Client: The target is a periplasmic or secreted lipoprotein, with this sequence: MSELPPIAGRQVVKALGKIGYELDRQRGSHIILRQKAYPYRRITIPDHREVAKGTLRSIIRQAGLTMAEFKTLL

The starting design is a 94-residue minibinder: RLNYDKRRARRAAERILARLEAADDEDDGEASKRRLHRAIKADIRAAGVSVATFLAMRNQFMEELGFKPTRGTSAEQRRHKIRLLRAMIERLSQ

In silico complex, binder last:
């Protein structure tokens, strides 16, 4: 947690794209991603210059990853 | 290059395939799906490859092989997962 630099929502989108998430749609400041294969998760990413740490932690958990695993995608 | 990751990803895919081939198609409740998903992640990590690395390889192979998402019945989804795993194993053996 304390080692993460500020991360923009679009950086999160790019990272999750590497594991098969693609843009479903954008609704205002929220980007909705959908996983292309099982389990076909849908995850909402704030399109902010810096994603709040708690929100980022929740996104990583929803993606089924540990923090360490998510960091390898950056 | 990625030889360690390829071997570990192959082992992960083999473990998952064995689990899916042993599973009963009629056991498709929400609790059973959550248990299966947890078991799959454990299979990946037990093979010595991260979930992120395995999923990145899976995504790459889906793109290369033209695998499309499926939203059919539970049985169709299971068959699609099995076909994808078999294709991955074949590619990771080369």
């Amino acid at each position: 947690m304390s080692e993460l630099p500020p991360i923009a929502g679009r950086q999160v989108v790019k990272a999750l794209g590497k594991i098969g998430y693609e843009l479903d749609r954008q609704r205002g400041s929220h980007i909705i991603l959908r996983q292309k294969a099982y389990p076909y998760r849908r995850i909402t990413i704030p399109d902010h210059r810096e994603v709040a740490k708690g929100t980022l932690r929740s996104i990583i958990r929803q993606a089924g990853l540990t923090m360490a695993e998510f960091k390898t995608l950056l | 290059r990625l030889n360690y990751d390829k071997r570990r990803a192959r082992r992960a895919a083999e473990r998952i395939l064995a689990r899916l081939e042993a599973a009963d198609d009629e056991d498709d409740g929400e609790a059973s799906k959550r248990r299966l998903h947890r078991a799959i992640k454990a299979d990946i990590r037990a093979a010595g490859v991260s979930v992120a690395t395995f999923l990145a390889m899976r995504n790459q192979f889906m793109e290369e092989l033209g695998f499309k998402p499926t939203r059919g019945t539970s049985a169709e989804q299971r068959r699609h997962k099995i076909r994808l795993l078999r294709a991955m194993i074949e590619r990771l053996s080369q």

Consultant: The structures and binding outcomes here are all computer predictions, not measurements.

Client: What does R58Q, in the binder's third helix, do?

Consultant: It is expected to help greatly. R58 lies against target A37 and hydrogen-bonds to the backbone of target Y38, whereas glutamine only grazes A37. Binder K81 now bonds to that backbone, and binder R78 settles against Y38, so the shorter side chain may make room for better-placed partners. This mutant becomes the running best.

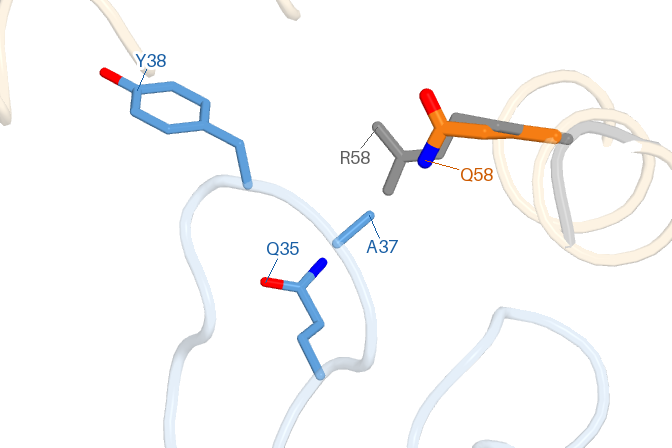
R58Q beside target Q35, A37 and Y38, with the old side chain gray, the new one orange and target residues blue. Throughout, dashed lines are the polar contacts of just the one model drawn; the text counts only contacts that most of the models share.

Client: How about A56L, in the same helix?

Consultant: That substitution is predicted to be neutral. Alanine scarcely reaches target K18 and I19, while leucine rests against both and against target L73. Contacts lost elsewhere, including binder N59's hydrogen bond to the target G17 backbone, may offset the added packing. A56 stays.

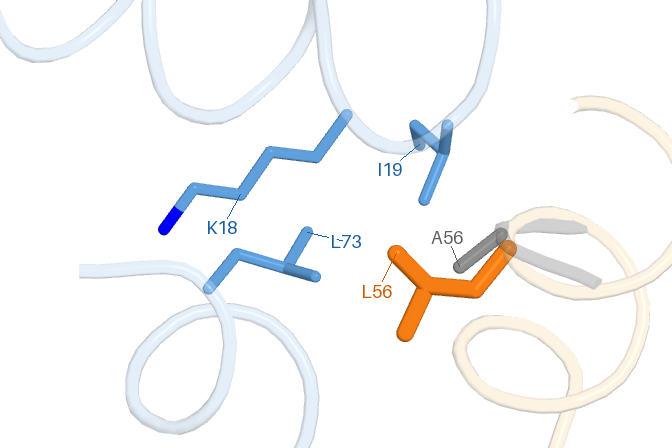
A56L with target K18, I19 and L73.

Client: And L84R, in the fourth helix?

Consultant: This mutant is far less likely to bind, by the model. L84 only brushes target A37, and with arginine there is no reliable placement of the binder to interpret. A long, charged side chain might disturb the binder's own packing, but that is conjecture. Leucine is kept.

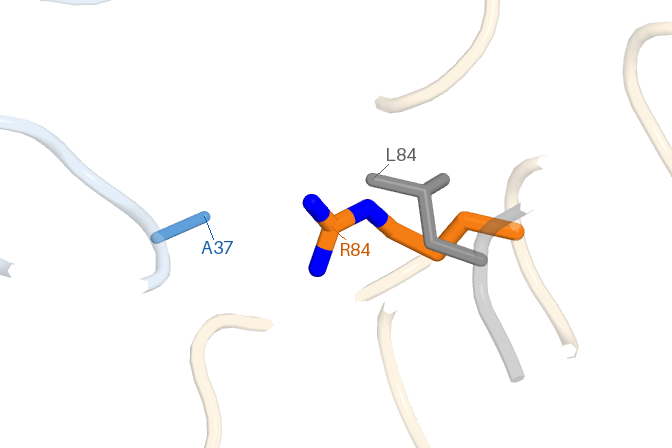
L84R near target A37.

Client: What happens with S50N, in the loop before the third helix?

Consultant: It is predicted to be harmless, with no real gain. Serine and asparagine both sit against target E69, so either small polar residue seems to suit the spot. The running best keeps S50.

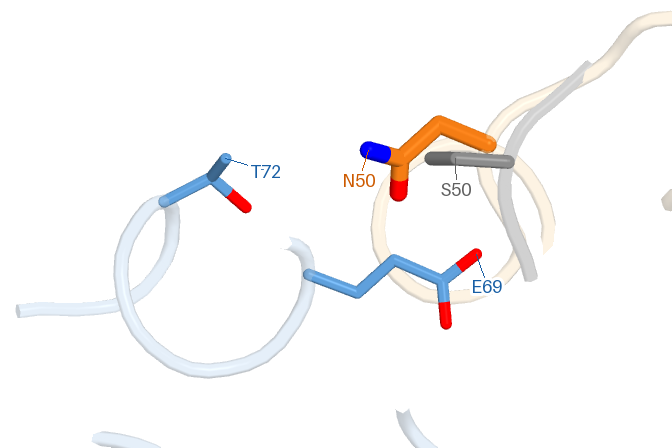
S50N with target E69 and T72.

Client: What about M62S, in the third helix?

Consultant: The mutant is predicted to bind more weakly. Methionine lies across target K36 and A37, while serine makes no lasting contact with the target. It is probably too short to cover the lysine's hydrocarbon stem and the alanine's methyl group.

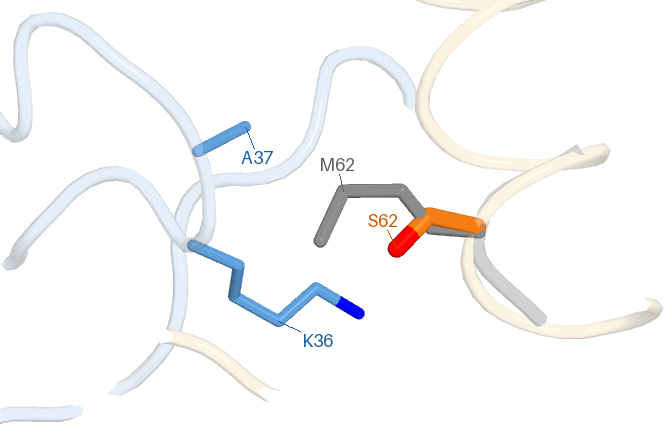
M62S beside target K36 and A37.

Client: And M62E at the same position?

Consultant: That is predicted to be very harmful. Despite its opposite charge, glutamate hardly meets target K36, or the adjacent A37. Binder T70 also loses its packing and backbone hydrogen bond with target Y40. Both substitutions suggest that this site needs nonpolar bulk, and M62 stays.

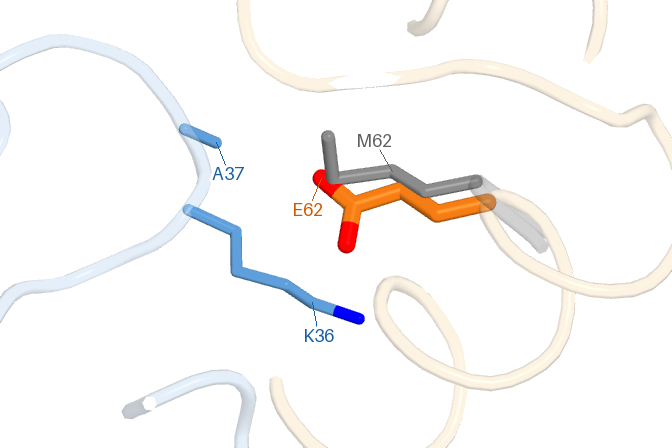
M62E beside target K36 and A37.

Client: How does L55K, also in the third helix, fare?

Consultant: It is expected to hurt. Like leucine, lysine leans on target I19, and it adds a hydrogen bond to the target A63 backbone. That bond may not repay the cost of drawing a charge out of water into a nonpolar patch. Leucine remains.

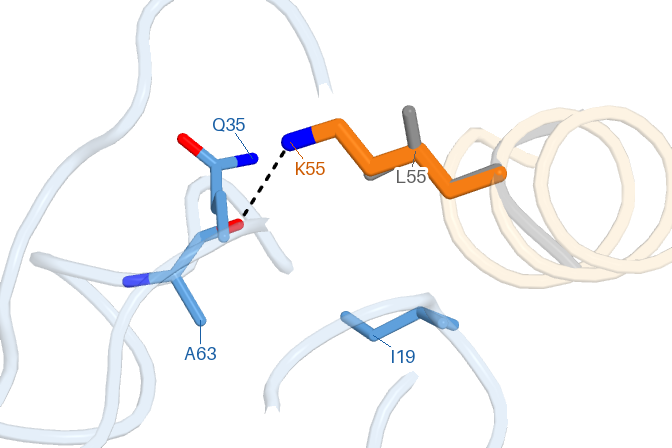
L55K with target I19, Q35 and A63.

Client: Back at binder position 58, what does Q58I do?

Consultant: The prediction is that it is strongly deleterious. Isoleucine skims target A37 just as glutamine does, so the local contact explains little. Elsewhere, binder R78 leaves target Y38, and binder T70 loses its backbone bond to target Y40. A branched, nonpolar residue may change how this target loop seats. Q58 is retained.

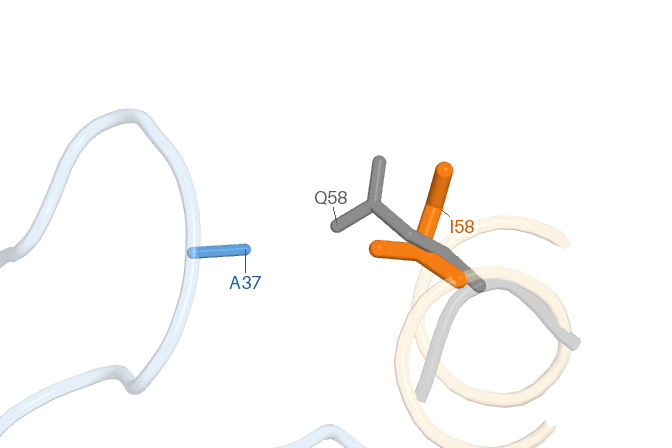
Q58I near target A37.

Client: What about E63N, further along that helix?

Consultant: It is expected to make little difference. The salt bridge from E63 to target K36 becomes a hydrogen bond from asparagine, suggesting that a neutral polar partner can serve this lysine too. E63 is kept.

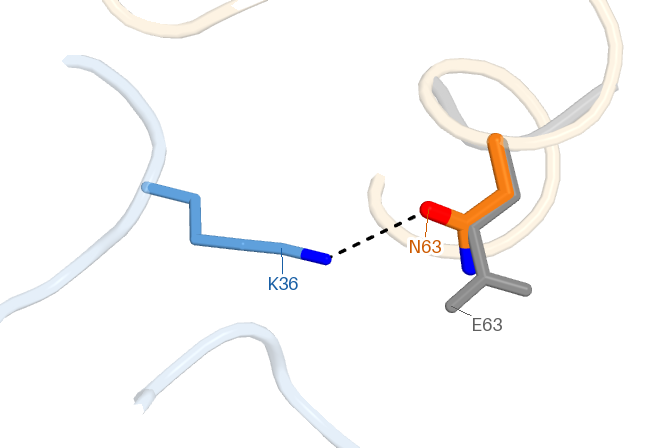
E63N with target K36.

Client: And Q58Y?

Consultant: By the model, binding is much less likely. Glutamine makes only a glancing contact with target A37, and the tyrosine mutant yields no trustworthy arrangement of the complex. The ring may be too bulky, though there are no dependable contacts to confirm it. Glutamine stays.

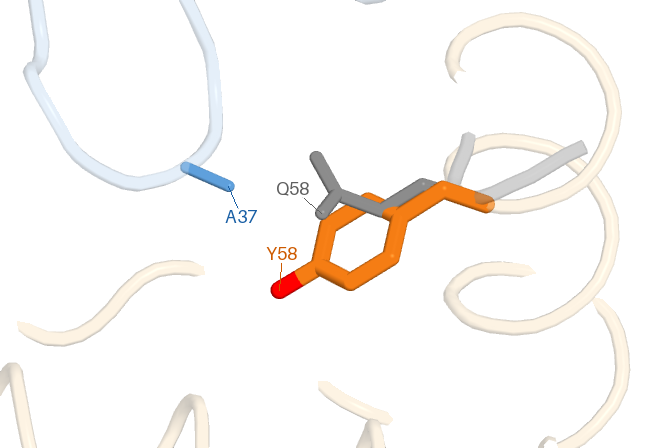
Q58Y near target A37.

Client: What comes of L55R?

Consultant: Weaker binding is predicted. Arginine keeps leucine's contact with target I19 and hydrogen-bonds to the target A63 backbone, while binder N59 slips off I19. Lysine and arginine both fall short despite the added bond, which suggests a preference for an uncharged, hydrophobic residue. L55 is kept.

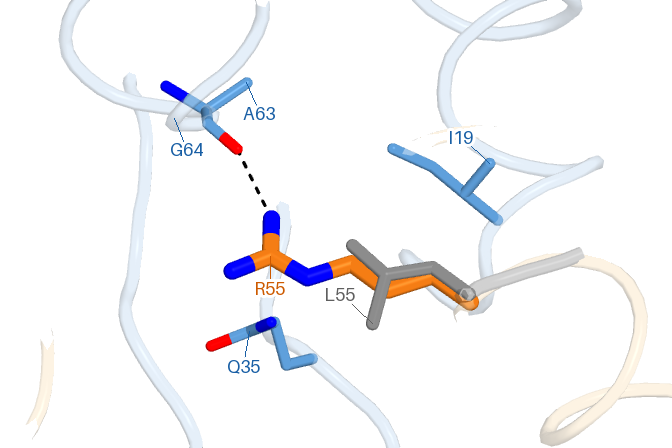
L55R with target I19, Q35, A63 and G64.

Client: What does A23I do, in the loop before the second helix?

Consultant: This mutant is predicted to bind more tightly, and it becomes the running best. Neither residue holds a contact with the target, so the effect is presumably indirect. Among other shifts, binder E30 gains a salt bridge to target R41 and binder Q77 meets target Y38, but these do not clearly explain the gain.

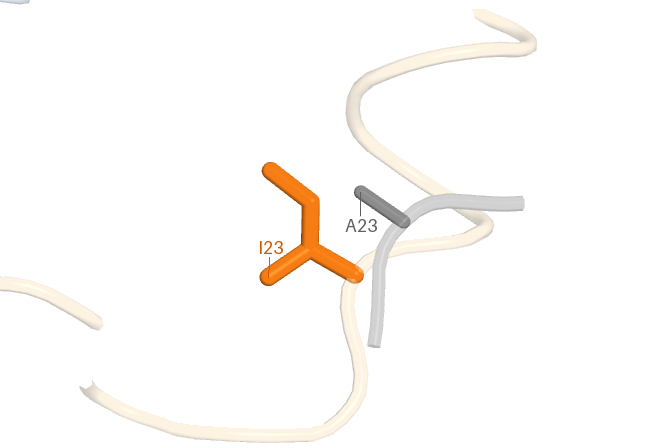
A23I, with no target residue close enough to be drawn.

Client: How about R78Y, in the fourth helix?

Consultant: It is predicted to be deleterious. Either side chain rests on target Y38, but the surroundings rearrange: binder Q77 leaves Y38 and binder E30 loses its salt bridge, while binder H80 gains a hydrogen bond to target Y40. Flexible arginine may fit here better than a rigid ring. R78 stays.

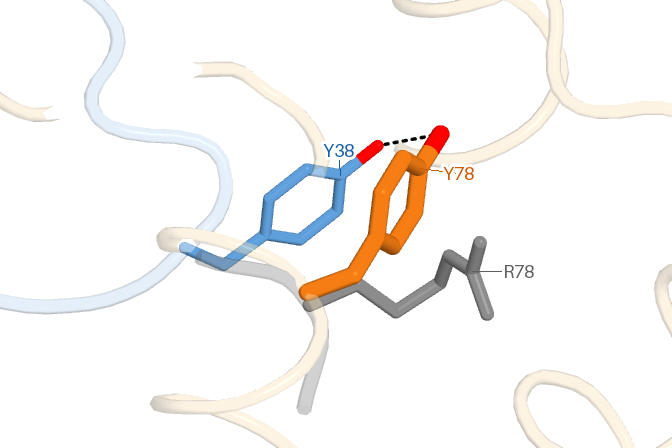
R78Y with target Y38.

Client: And T70I, in the loop between the third and fourth helices?

Consultant: That substitution is predicted to be beneficial, and it joins R58Q and A23I in the running best. Both residues make a backbone hydrogen bond to target Y40. Binder H37 and P69 lose contact with target P39 and K36, respectively, so the contacts do not account for the improvement. Isoleucine might favor a useful loop shape.

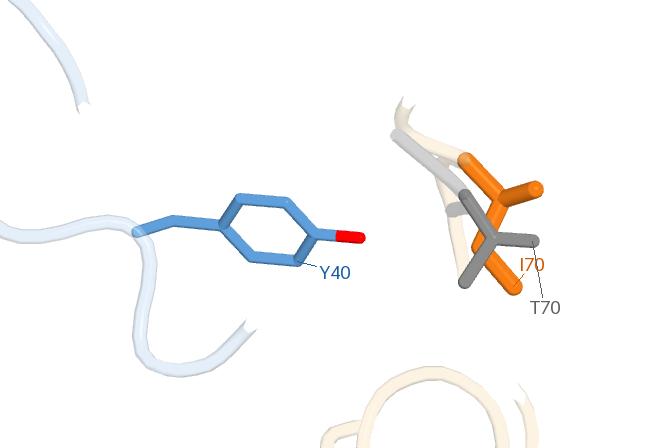
T70I with target Y40.

Client: What is the effect of K81M, in the fourth helix?

Consultant: It is expected to hurt badly. Lysine lies along target Y38 and hydrogen-bonds to its backbone. Methionine nestles against target A37 and Y38 but cannot donate that bond, and binder I70's backbone bond to target Y40 also goes. Packing alone seems a poor replacement for the lysine's amino group.

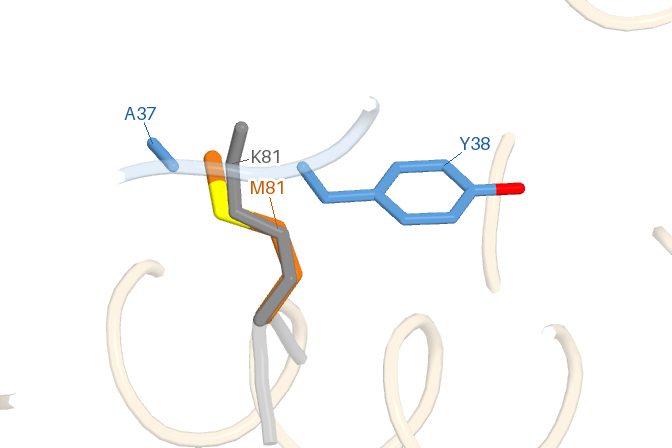
K81M beside target A37 and Y38.

Client: And K81Q?

Consultant: This mutant is less likely to bind, by the model. Glutamine preserves both the packing and the hydrogen bond with target Y38, yet binder I70 again loses its bond to target Y40. The milder setback than with methionine suggests that a donor matters, with lysine's reach or charge adding something more. K81 stays.

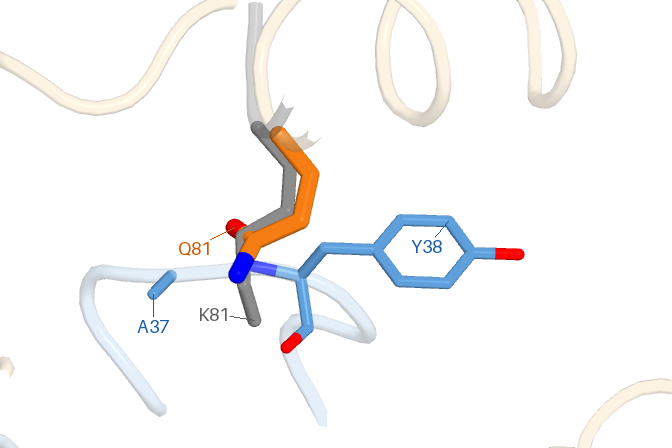
K81Q beside target A37 and Y38.

Client: What about E30R, in the second helix?

Consultant: The charge reversal is predicted to be harmless. The salt bridge to target R41 disappears, and arginine finds no stable partner. Either that bridge is worth little, or new packing compensates, with binder L20 and K33 on target Y38 and binder H37 on target P39. The running best is unchanged.

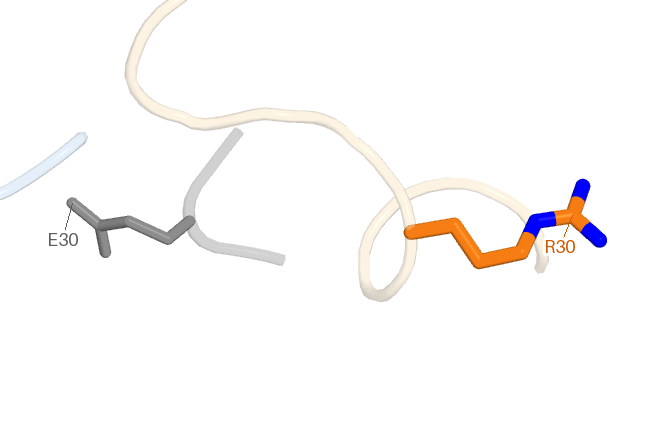
E30R, with the old binder laid onto the new pose and no target residue near enough to draw.

Client: How does N59D, in the third helix, turn out?

Consultant: It is predicted to be neutral. Asparagine hydrogen-bonds to target K36 and the backbone of target G17 and K18, and touches target I19 and G20. Aspartate keeps the G20 contact and forms a salt bridge with K36, which binder E63 gives up. The new pairing may balance the losses. N59 stays.

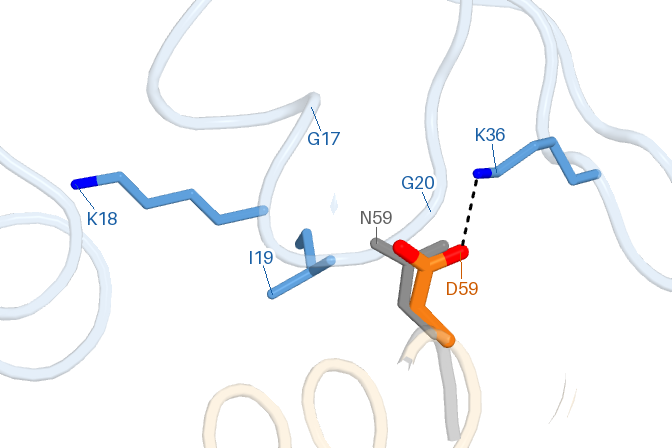
N59D with target G17, K18, I19, G20 and K36.

Client: Which design is best overall?

Consultant: The one carrying A23I, R58Q and T70I, which by the model is far more likely to bind than the start and has a confidently predicted interface: RLNYDKRRARRAAERILARLEAIDDEDDGEASKRRLHRAIKADIRAAGVSVATFLAMQNQFMEELGFKPIRGTSAEQRRHKIRLLRAMIERLSQ

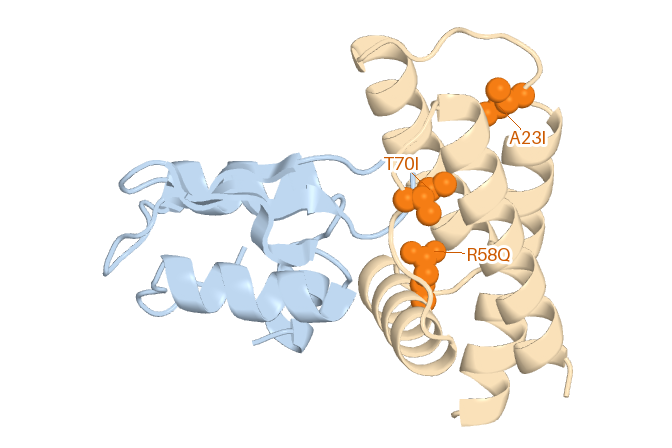
The whole final complex, with the target pale blue, the binder pale orange and the side chains changed by A23I, R58Q and T70I as orange spheres.

Client: So what does this target want from a binder?

Consultant: The predictions favor a close fit around the target loop from K36 to Y40. On the binder, that means lysine at 81 to bond with the target Y38 backbone, arginine at 78 against the same tyrosine, and methionine's nonpolar length at 62 over target K36 and A37. Position 58 does best with modest, polar glutamine. Isoleucine is favored at 23 and 70 for unclear reasons, and every mutant that loses the backbone bond from 70 to target Y40 fares worse.

Beside that loop, the predictions favor hydrophobic leucine at binder 55 against target I19. Binder R45, V51 and A52 meet target E69, though no substitution tests them. Binder positions 50, 59 and 63 tolerate the polar alternatives tried, and 30 and 56 also have some latitude.

The binder choices to avoid are arginine, isoleucine or tyrosine at 58, positive charge at 55, serine or glutamate at 62, tyrosine at 78, methionine or glutamine at 81, and arginine at 84.